Client: The target is a YiiX/YebB-like N1pC/P60 family cysteine hydrolase from Apilactobacillus.

Target sequence: MRNGDLLFVRSKNSKLEQMIADSTSQKHDYTHVGILIDKHVVNATTKYGCIKESLDEFISEQKAPIDIFRIMNKRIDFDLIRQRAEAMLGLPYNHSFLQANKGLYCSELITEIFKDYHIFQLEPLKFGTGEQVKYWEQYYQKLGLTLPKDELGSSPNSLVDSDKLKFVETIKKAG

Starting minibinder: MVELTPEQLERLERIFRRNGVPFDAEETEFLFELSGFEDFEEFEEFLRKRLKNPEEREKLFSY

Structure prediction before any mutation:
């Protein structure tokens, strides 16, 4: 692994995580993403907001294998990437998934870090069908909002589909 | 959406009361949903720790 590598995980411990995976792709089932910075993972978490934790701690928290992807762009200035990631520490989690709102959701952290590099393309938020839509309608109602229409954003599953990413390795947990 | 049992709600209410924090069952159930805990006991312990600090407790309800 190298600085700037992206860690994609399939943690489905909560209903929210299950709905994110189920609503955002038919092809992948990732629920969360972080970035490797100096042997630490920077990620926006629902419990603690944007935090930096050791790679070992991040791995120990996962029940499923972790997929590592690398951005294939040699012009990336990693000092800038580190600076951006570190400037985001302490921001709250963005529970609305609306990028105009304060805080960051997990994939939003990644797209903001790389915003000027054209690695990722924002897409309309996906809320699935049937029972998934009902879940999200309730979710937004509790936030005092209606289900957003055509709001641009991202998910771990939309990021992993970037043609600028290359699969590096899978980290498996000892059974 | 998460719905907690009356016993679970009573346990959380005691934690809120111990720390001088008003308890709202629906708001707390939504906080459980937002926080991503699967296990009620993990959420209970998380709240026990976070409600002791006024700055941390304010952040919990800023969703």
């Amino acid at each position: 692994m190298r600085n700037g590598d992206l860690l994609f995980v399939r943690s489905k411990n909560s209903k929210l995580e299950q709905m994110i995976a189920d609503s955002t792709s038919q092809k992948h089932d990732y629920t969360h993403v972080g970035i490797l910075i100096d042997k630490h993972v920077v990620n926006a978490t629902t419990k603690y907001g944007c935090i930096k934790e050791s790679l070992d701690e991040f791995i120990s928290e996962q029940k499923a294998p972790i997929d590592i992807f690398r951005i294939m762009n040699k012009r990336i200035d990693f000092d800038l990437i580190r600076q951006r990631a570190e400037a985001m520490l302490g921001l709250p989690y963005n529970h609305s998934f609306l990028q105009a709102n304060k805080g960051l959701y997990c994939s939003e952290l990644i797209t903001e870090i790389f915003k000027d590099y054209h690695i990722f393309q924002l897409e309309p938020l996906k809320f699935g069908t049937g029972e998934q839509v009902k879940y999200w309608e309730q979710y937004y109602q509790k936030l005092g909002l209606t289900l957003p229409k055509d709001e641009l954003g991202s998910s771990p599953n939309s990021l992993v589909d970037s043609d600028k990413l290359k699969f590096v390795e899978t980290i498996k947990k000892a059974g | 959406m998460v719905e907690l049992t009356p016993e679970q709600l009573e346990r959380l209410e005691r934690i809120f009361r111990r720390n001088g924090v008003p308890f709202d069952a629906e708001e707390t159930e939504f906080l459980f949903e937002l926080s991503g805990f699967e296990d009620f006991e993990e959420f209970e312990e998380f709240l026990r720790k976070r409600l002791k600090n006024p700055e941390e407790r304010e952040k919990l309800f800023s969703y």

Consultant: Every structure and every effect on binding discussed here is predicted by computation, not measured.

Client: Take F37H/E38H first. In a binder loop, F37 rests against the target's K47 and E38 against its N13.

Consultant: That variant comes out far behind the starting design, our baseline, in the prediction, with no reliable placement on the target. Histidine is more polar than phenylalanine and lacks glutamate's negative charge, so either change might suit this lysine-bearing surface poorly.

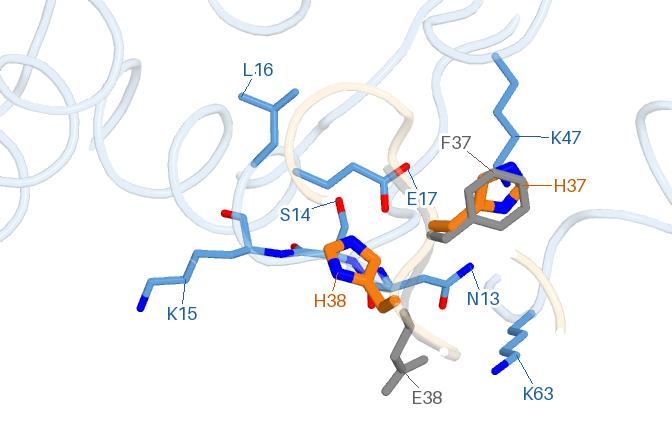
F37H/E38H overlaid on the baseline pose near target N13 and K47, with old side chains gray, new ones orange and target residues blue. Dashes in these pictures mark polar contacts in a single prediction; the text goes by what most predictions agree on, which may be fewer bonds.

Client: What about E33Q/F46P? E33, in the binder's second helix, packs against and hydrogen-bonds to target Y135. F46, in the third helix, only grazes target K47 and Y48.

Consultant: The prediction puts it far behind, without a dependable binding position. Glutamine removes a charge and proline tends to disrupt helices, but their effects can't be separated here.

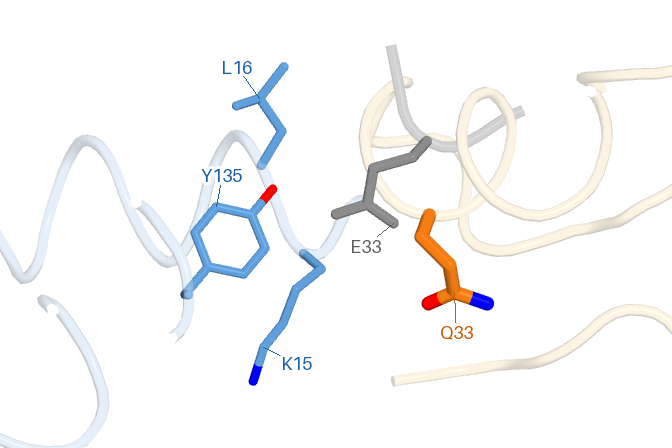
E33Q overlaid on the baseline pose, with target K15, L16 and Y135.

Client: And F37Y/F46W, changing the binder ring that lies on target K47 and the one that skims K47 and Y48?

Consultant: It falls far behind in the prediction, and how it would dock is uncertain. Both residues stay aromatic, but the added hydroxyl or the larger indole may be hard to accommodate.

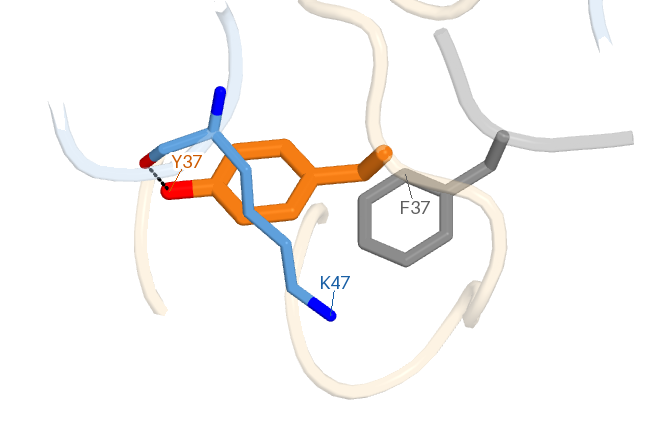
F37Y beside target K47.

Client: How does K59R fare? K59 is in the binder's fourth helix and makes no lasting contact with the target.

Consultant: It comes out level in the prediction, so the baseline stays. Arginine makes no lasting contact either, as might be expected when one positive residue replaces another outside the interface.

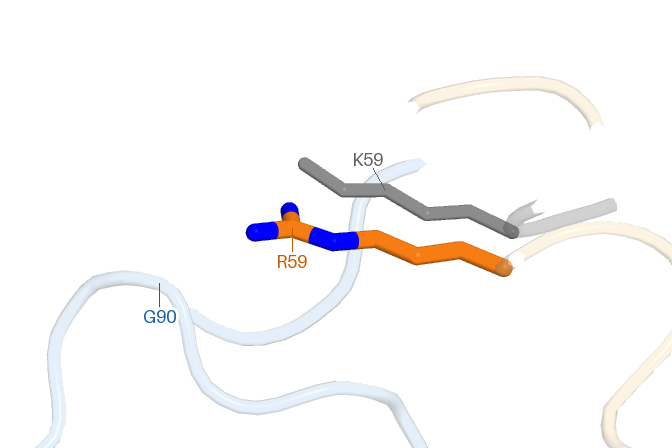
K59R with target G90.

Client: Consider L34M/S35R/F37Y/E38I. At the end of the binder's second helix, L34 packs against target H95 and Y139, and the S35 backbone hydrogen-bonds to T46. F37 and E38 meet K47 and N13.

Consultant: This set lands far behind in the prediction, with no trustworthy arrangement of the complex. Adding an arginine while removing a glutamate could be unfavorable near the target's lysines, though no single mutation can be blamed.

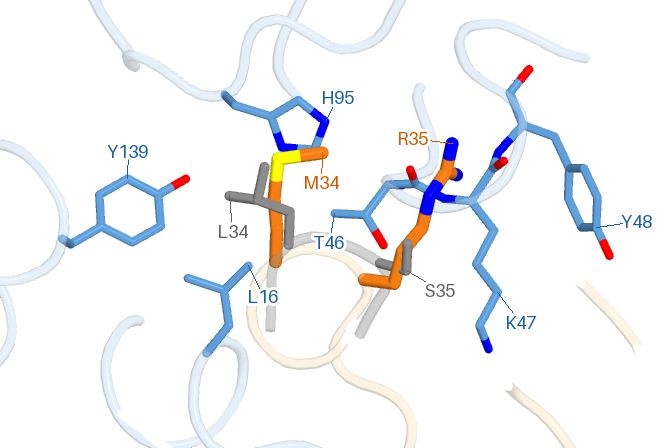
L34M/S35R overlaid on the baseline pose among target T46, K47, H95 and Y139.

Client: What happens with E33G alone, at the binder residue that packs on and hydrogen-bonds to target Y135?

Consultant: The variant comes out far behind in the prediction and has no convincing pose. Glycine leaves no side chain to meet the target and also tends to loosen a helix. Either could explain the loss.

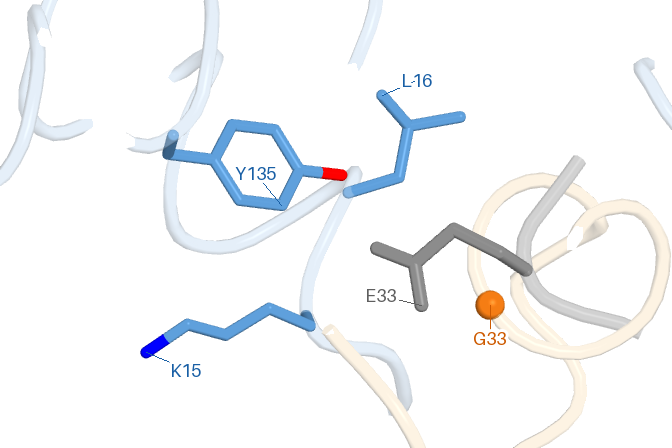
E33G overlaid on the baseline pose, facing target K15, L16 and Y135.

Client: And E42D? E42 sits in the binder's third helix, without a consistent target contact.

Consultant: The prediction has it about even, and it isn't kept. D42 also stays clear of the target. Elsewhere, binder E33 picks up packing on target K15, and binder G36 and R50 form hydrogen bonds to K47, but these bring no evident advantage.

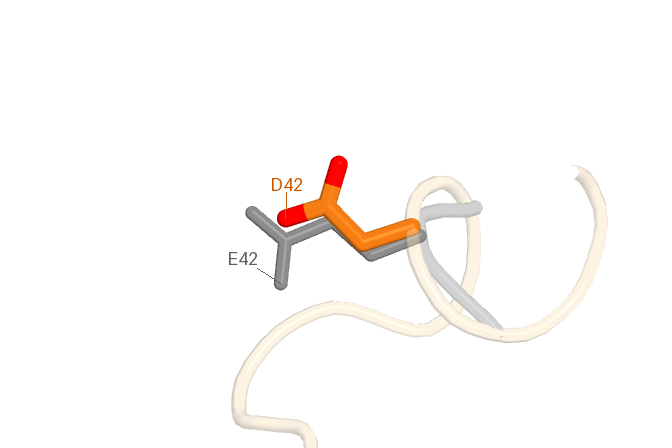
E42D, with no target residue near enough to draw.

Client: What does F46D do, replacing the binder ring that brushes target K47 and Y48?

Consultant: It comes out level in the prediction, leaving the baseline unchanged. Aspartate has no stable contact there, while binder E33 gains packing on target K15. The phenylalanine's glancing contact apparently contributes little.

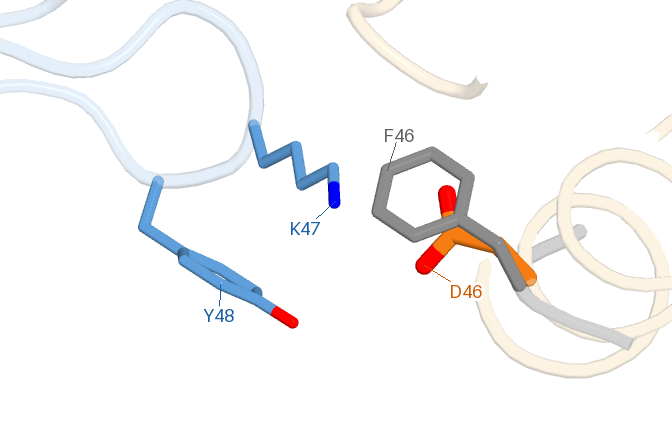
F46D near target K47 and Y48.

Client: Now L34F/S35I. Binder L34 lies against target H95 and Y139, and S35 bonds to T46 through its backbone.

Consultant: In the prediction, this pair ends up far behind, with its placement unresolved. A rigid ring may fit poorly at 34, or isoleucine's branch close to the backbone may disturb the helix end at 35.

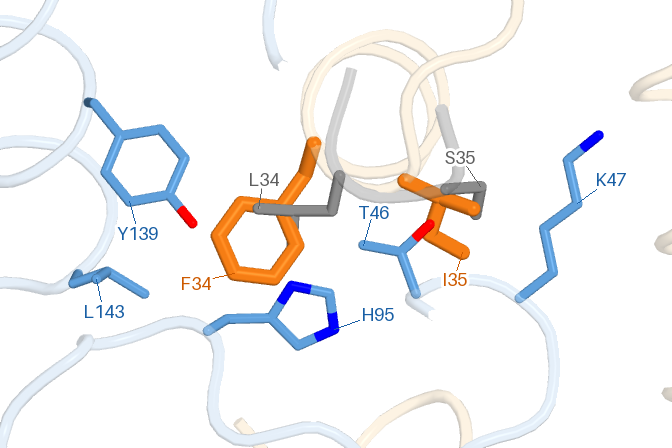
L34F/S35I with target T46, K47, H95 and Y139.

Client: How about R50Y? R50, in the binder's third helix, only just reaches target K47.

Consultant: It comes out behind in the prediction and lacks a reliable docking position. So light a contact doesn't explain that. Arginine may help support the binder's own structure, but this is a guess.

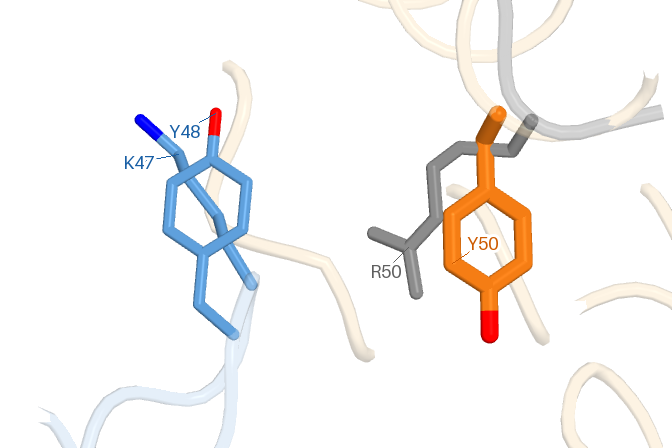
R50Y near target K47 and Y48.

Client: And M1G? The binder's first residue lies across target Y135, Q138 and Y139.

Consultant: The prediction places it behind, with no settled pose. Methionine's flexible, nonpolar side chain can mold itself to tyrosine rings, and glycine offers no substitute. Even this terminal residue seems to be a working part of the interface.

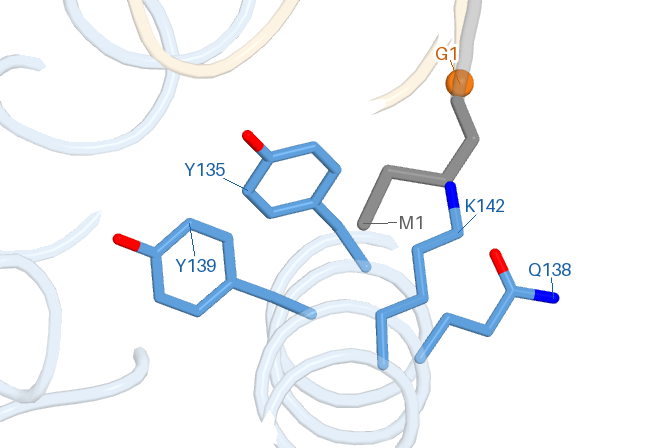
M1G beside target Y135, Q138, Y139 and K142.

Client: What of G36F? G36 begins the loop after the binder's second helix and lightly touches target S14, T46 and K47.

Consultant: That drops far behind in the prediction, and the complex becomes uncertain. The backbone probably passes too close to the target here to leave room for a phenyl ring. A light contact need not mean spare space.

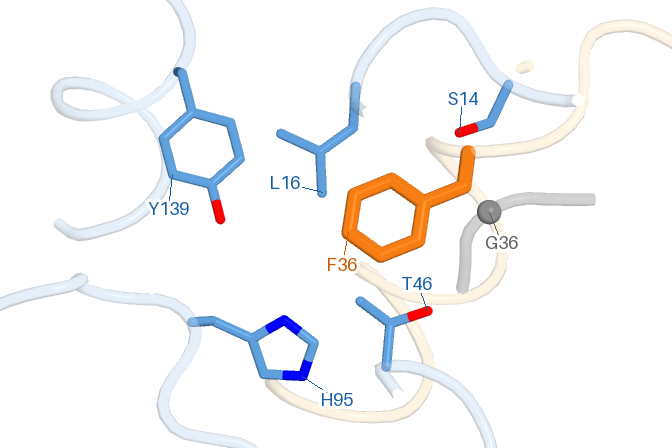
G36F among target S14, L16, T46 and H95.

Client: Take F46Y, at the binder phenylalanine that skims target K47 and Y48.

Consultant: It comes out ahead in the prediction and becomes the baseline. Y46 packs against K47 and Y48 and hydrogen-bonds to the K47 backbone. The binder's S35 backbone and R50 also gain hydrogen bonds to K47. The added hydroxyl probably anchors a ring that previously did little, which would fit aspartate's having replaced phenylalanine at no apparent cost.

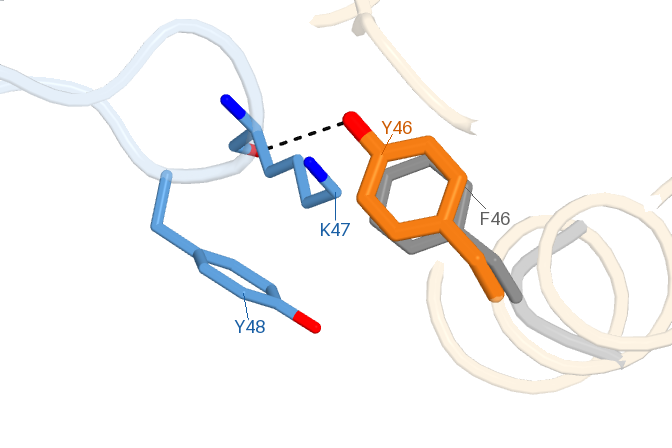
F46Y with target K47 and Y48.

Client: What about E38D/Y63F? In this baseline, binder E38 packs on target N13 and forms a salt bridge with target K63. The binder's own last residue, Y63, rests on target H95.

Consultant: The pair moves ahead in the prediction, and both mutations carry forward. D38 still meets N13 but loses the salt bridge, and F63 still meets H95. The contacts don't explain the gain or show which mutation supplies it, though the salt bridge appears dispensable.

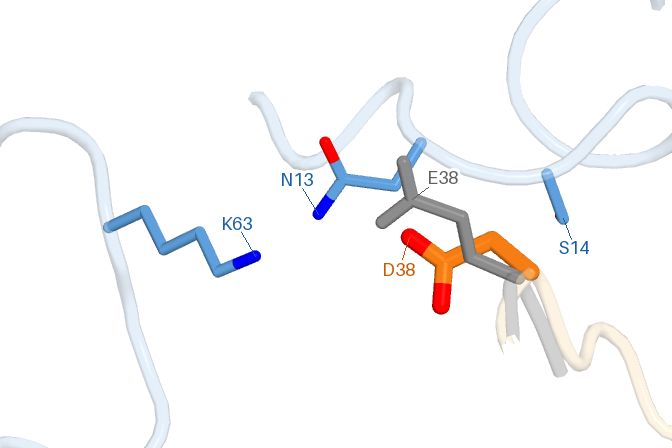
E38D near target N13, S14 and K63.

Client: And F30V/D38Y? F30, in the binder's second helix, packs against target Y139, K142 and L143, while D38 touches N13.

Consultant: Far behind is where the prediction puts it, with no dependable pose. Valine may be too short to cover that largely nonpolar patch, and tyrosine puts bulk in place of a small acid beside a polar target loop. Either or both could be responsible.

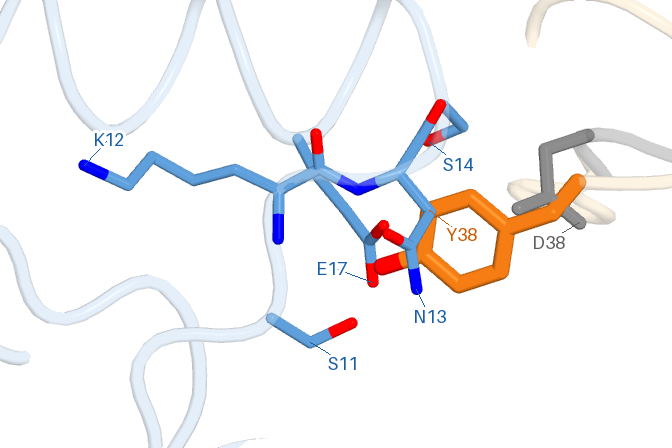
D38Y overlaid on the baseline pose near target K12, N13, S14 and E17.

Client: Consider F30M/E33S, changing the binder's ring on target Y139, K142 and L143 together with its glutamate on Y135.

Consultant: It finishes far behind in the prediction, its position on the target unclear. Methionine lacks the flat aromatic face, and serine has little reach. Since glycine at 33 is costly by itself, serine might account for this without any harm from methionine.

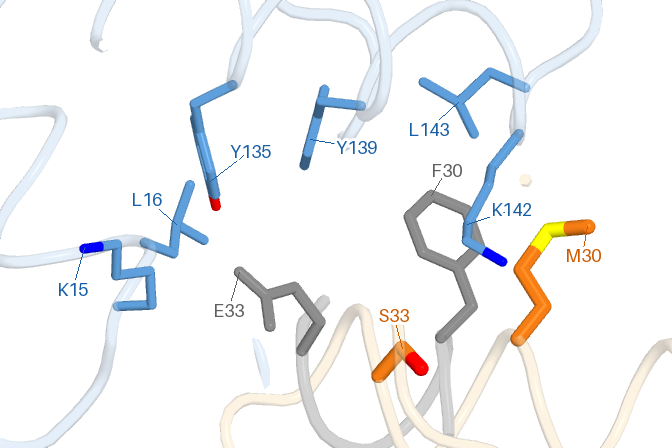
F30M/E33S with target K15, Y135, Y139, K142 and L143.

Client: How does S35Y do? Binder S35 now hydrogen-bonds through its backbone to target T46 and K47.

Consultant: This one comes out ahead in the prediction and is adopted. Y35 keeps the backbone bonds and adds packing on T46 and H95. The backbones of binder L34 and G36 gain hydrogen bonds to target H95 and K47 respectively, while binder R50 loses its bond to K47. The ring seems to cover surface that serine cannot reach, perhaps steadying the neighboring backbone too.

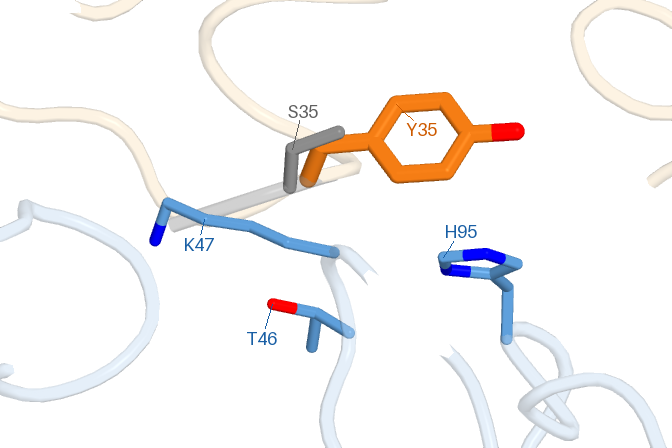
S35Y beside target T46, K47 and H95.

Client: What about E33L/L34I/G36A/F63Y? Binder E33 now packs on target K15 and Y135, hydrogen-bonding to the latter. L34 packs on H95 and Y139, with a backbone bond to H95. The G36 backbone bonds to K47, and F63 lies on H95 and L143.

Consultant: The prediction puts the combination ahead, making it the baseline. L33 gives up Y135 and packs on K15, L16 and Y139. A36 keeps the backbone bond and adds packing on L16 and T46, while I34 and Y63 retain their predecessors' contacts. Binder V2 also gains contact with target K15, and binder Y35 with K47. Better nonpolar coverage around L16 is a plausible reason, but no mutation is isolated. The Y135 hydrogen bond is apparently not essential, so glycine's cost at 33 may reflect lost packing or helix stability.

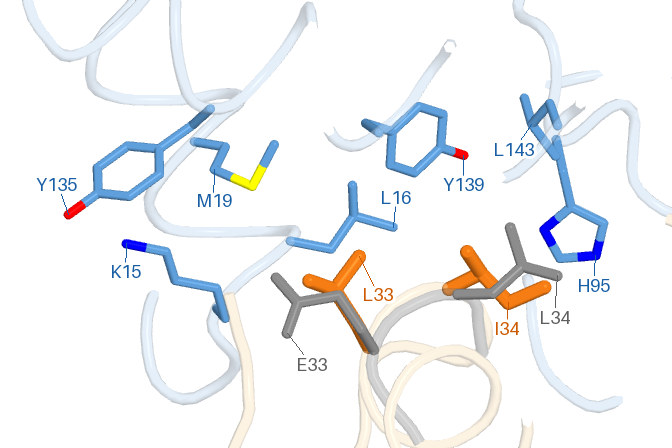
E33L/L34I among target K15, L16, M19, H95, Y135 and Y139.

Client: And Y35L? Binder Y35 packs against target T46, K47 and H95, with backbone bonds to T46 and K47.

Consultant: It comes out far behind in the prediction, with no reliable pose, so tyrosine stays. Being nonpolar is apparently not enough here. The earlier baselines tolerate a small serine, so leucine's branched shape may fit badly where a flat ring can lie along the surface.

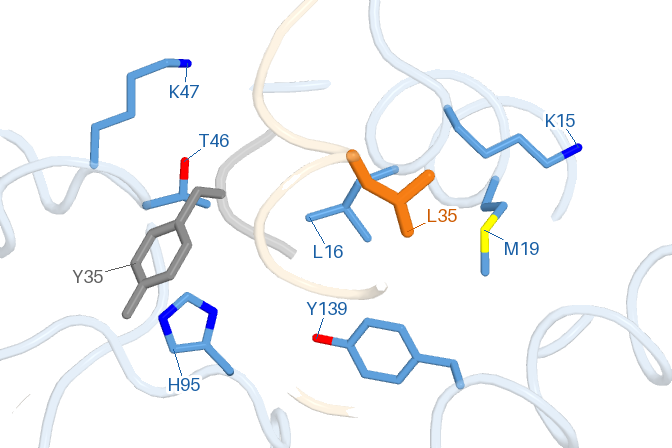
Y35L overlaid on the baseline pose near target T46, K47 and H95.

Client: Which design is best overall?

Consultant: The one carrying E33L/L34I/S35Y/G36A/E38D/F46Y, with binder position 63 back at its original tyrosine. It comes out far ahead of the start in the prediction, and its modelled interface is confident.

Final sequence: MVELTPEQLERLERIFRRNGVPFDAEETEFLFLIYAFDDFEEFEEYLRKRLKNPEEREKLFSY

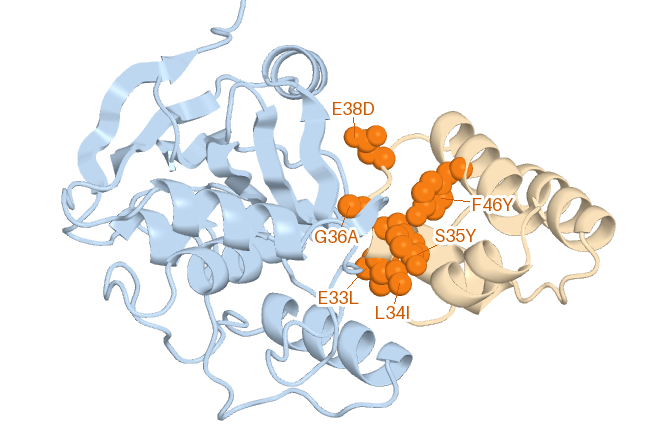
The final complex, with the target pale blue, the binder pale orange and side chains that differ from the start as orange spheres.

Client: So what does this target want from a binder?

Consultant: The predictions favor nonpolar coverage of the target's helical surface, beside hydrogen bonds to the loops bearing T46, K47 and H95. Binder M1 covers target Y135, Q138 and Y139, and F30 covers Y139, K142 and L143, with binder E26 forming an untested salt bridge to K142. Aliphatic residues at binder 33 and 34 and a small one at 36 suit the region around target L16, H95 and Y139, while the backbone from 34 to 36 supplies hydrogen bonds.

The clearest predicted gains from single mutations are the binder's tyrosines: Y35 against target T46, K47 and H95, and Y46 against K47 and Y48. Around them, the favored designs keep phenylalanine at binder 37 on target K47, an acid at 38 by N13, and an aromatic ring at 63 on H95, though these preferences aren't tested singly.

The predictions argue against glycine at binder 1 or 33, leucine at 35, a bulky ring at 36 and tyrosine at 50. Replacing F30 or F37 also looks risky, but only on evidence from combined mutations. Conservative swaps away from the interface, as at 42 and 59, offer no predicted benefit.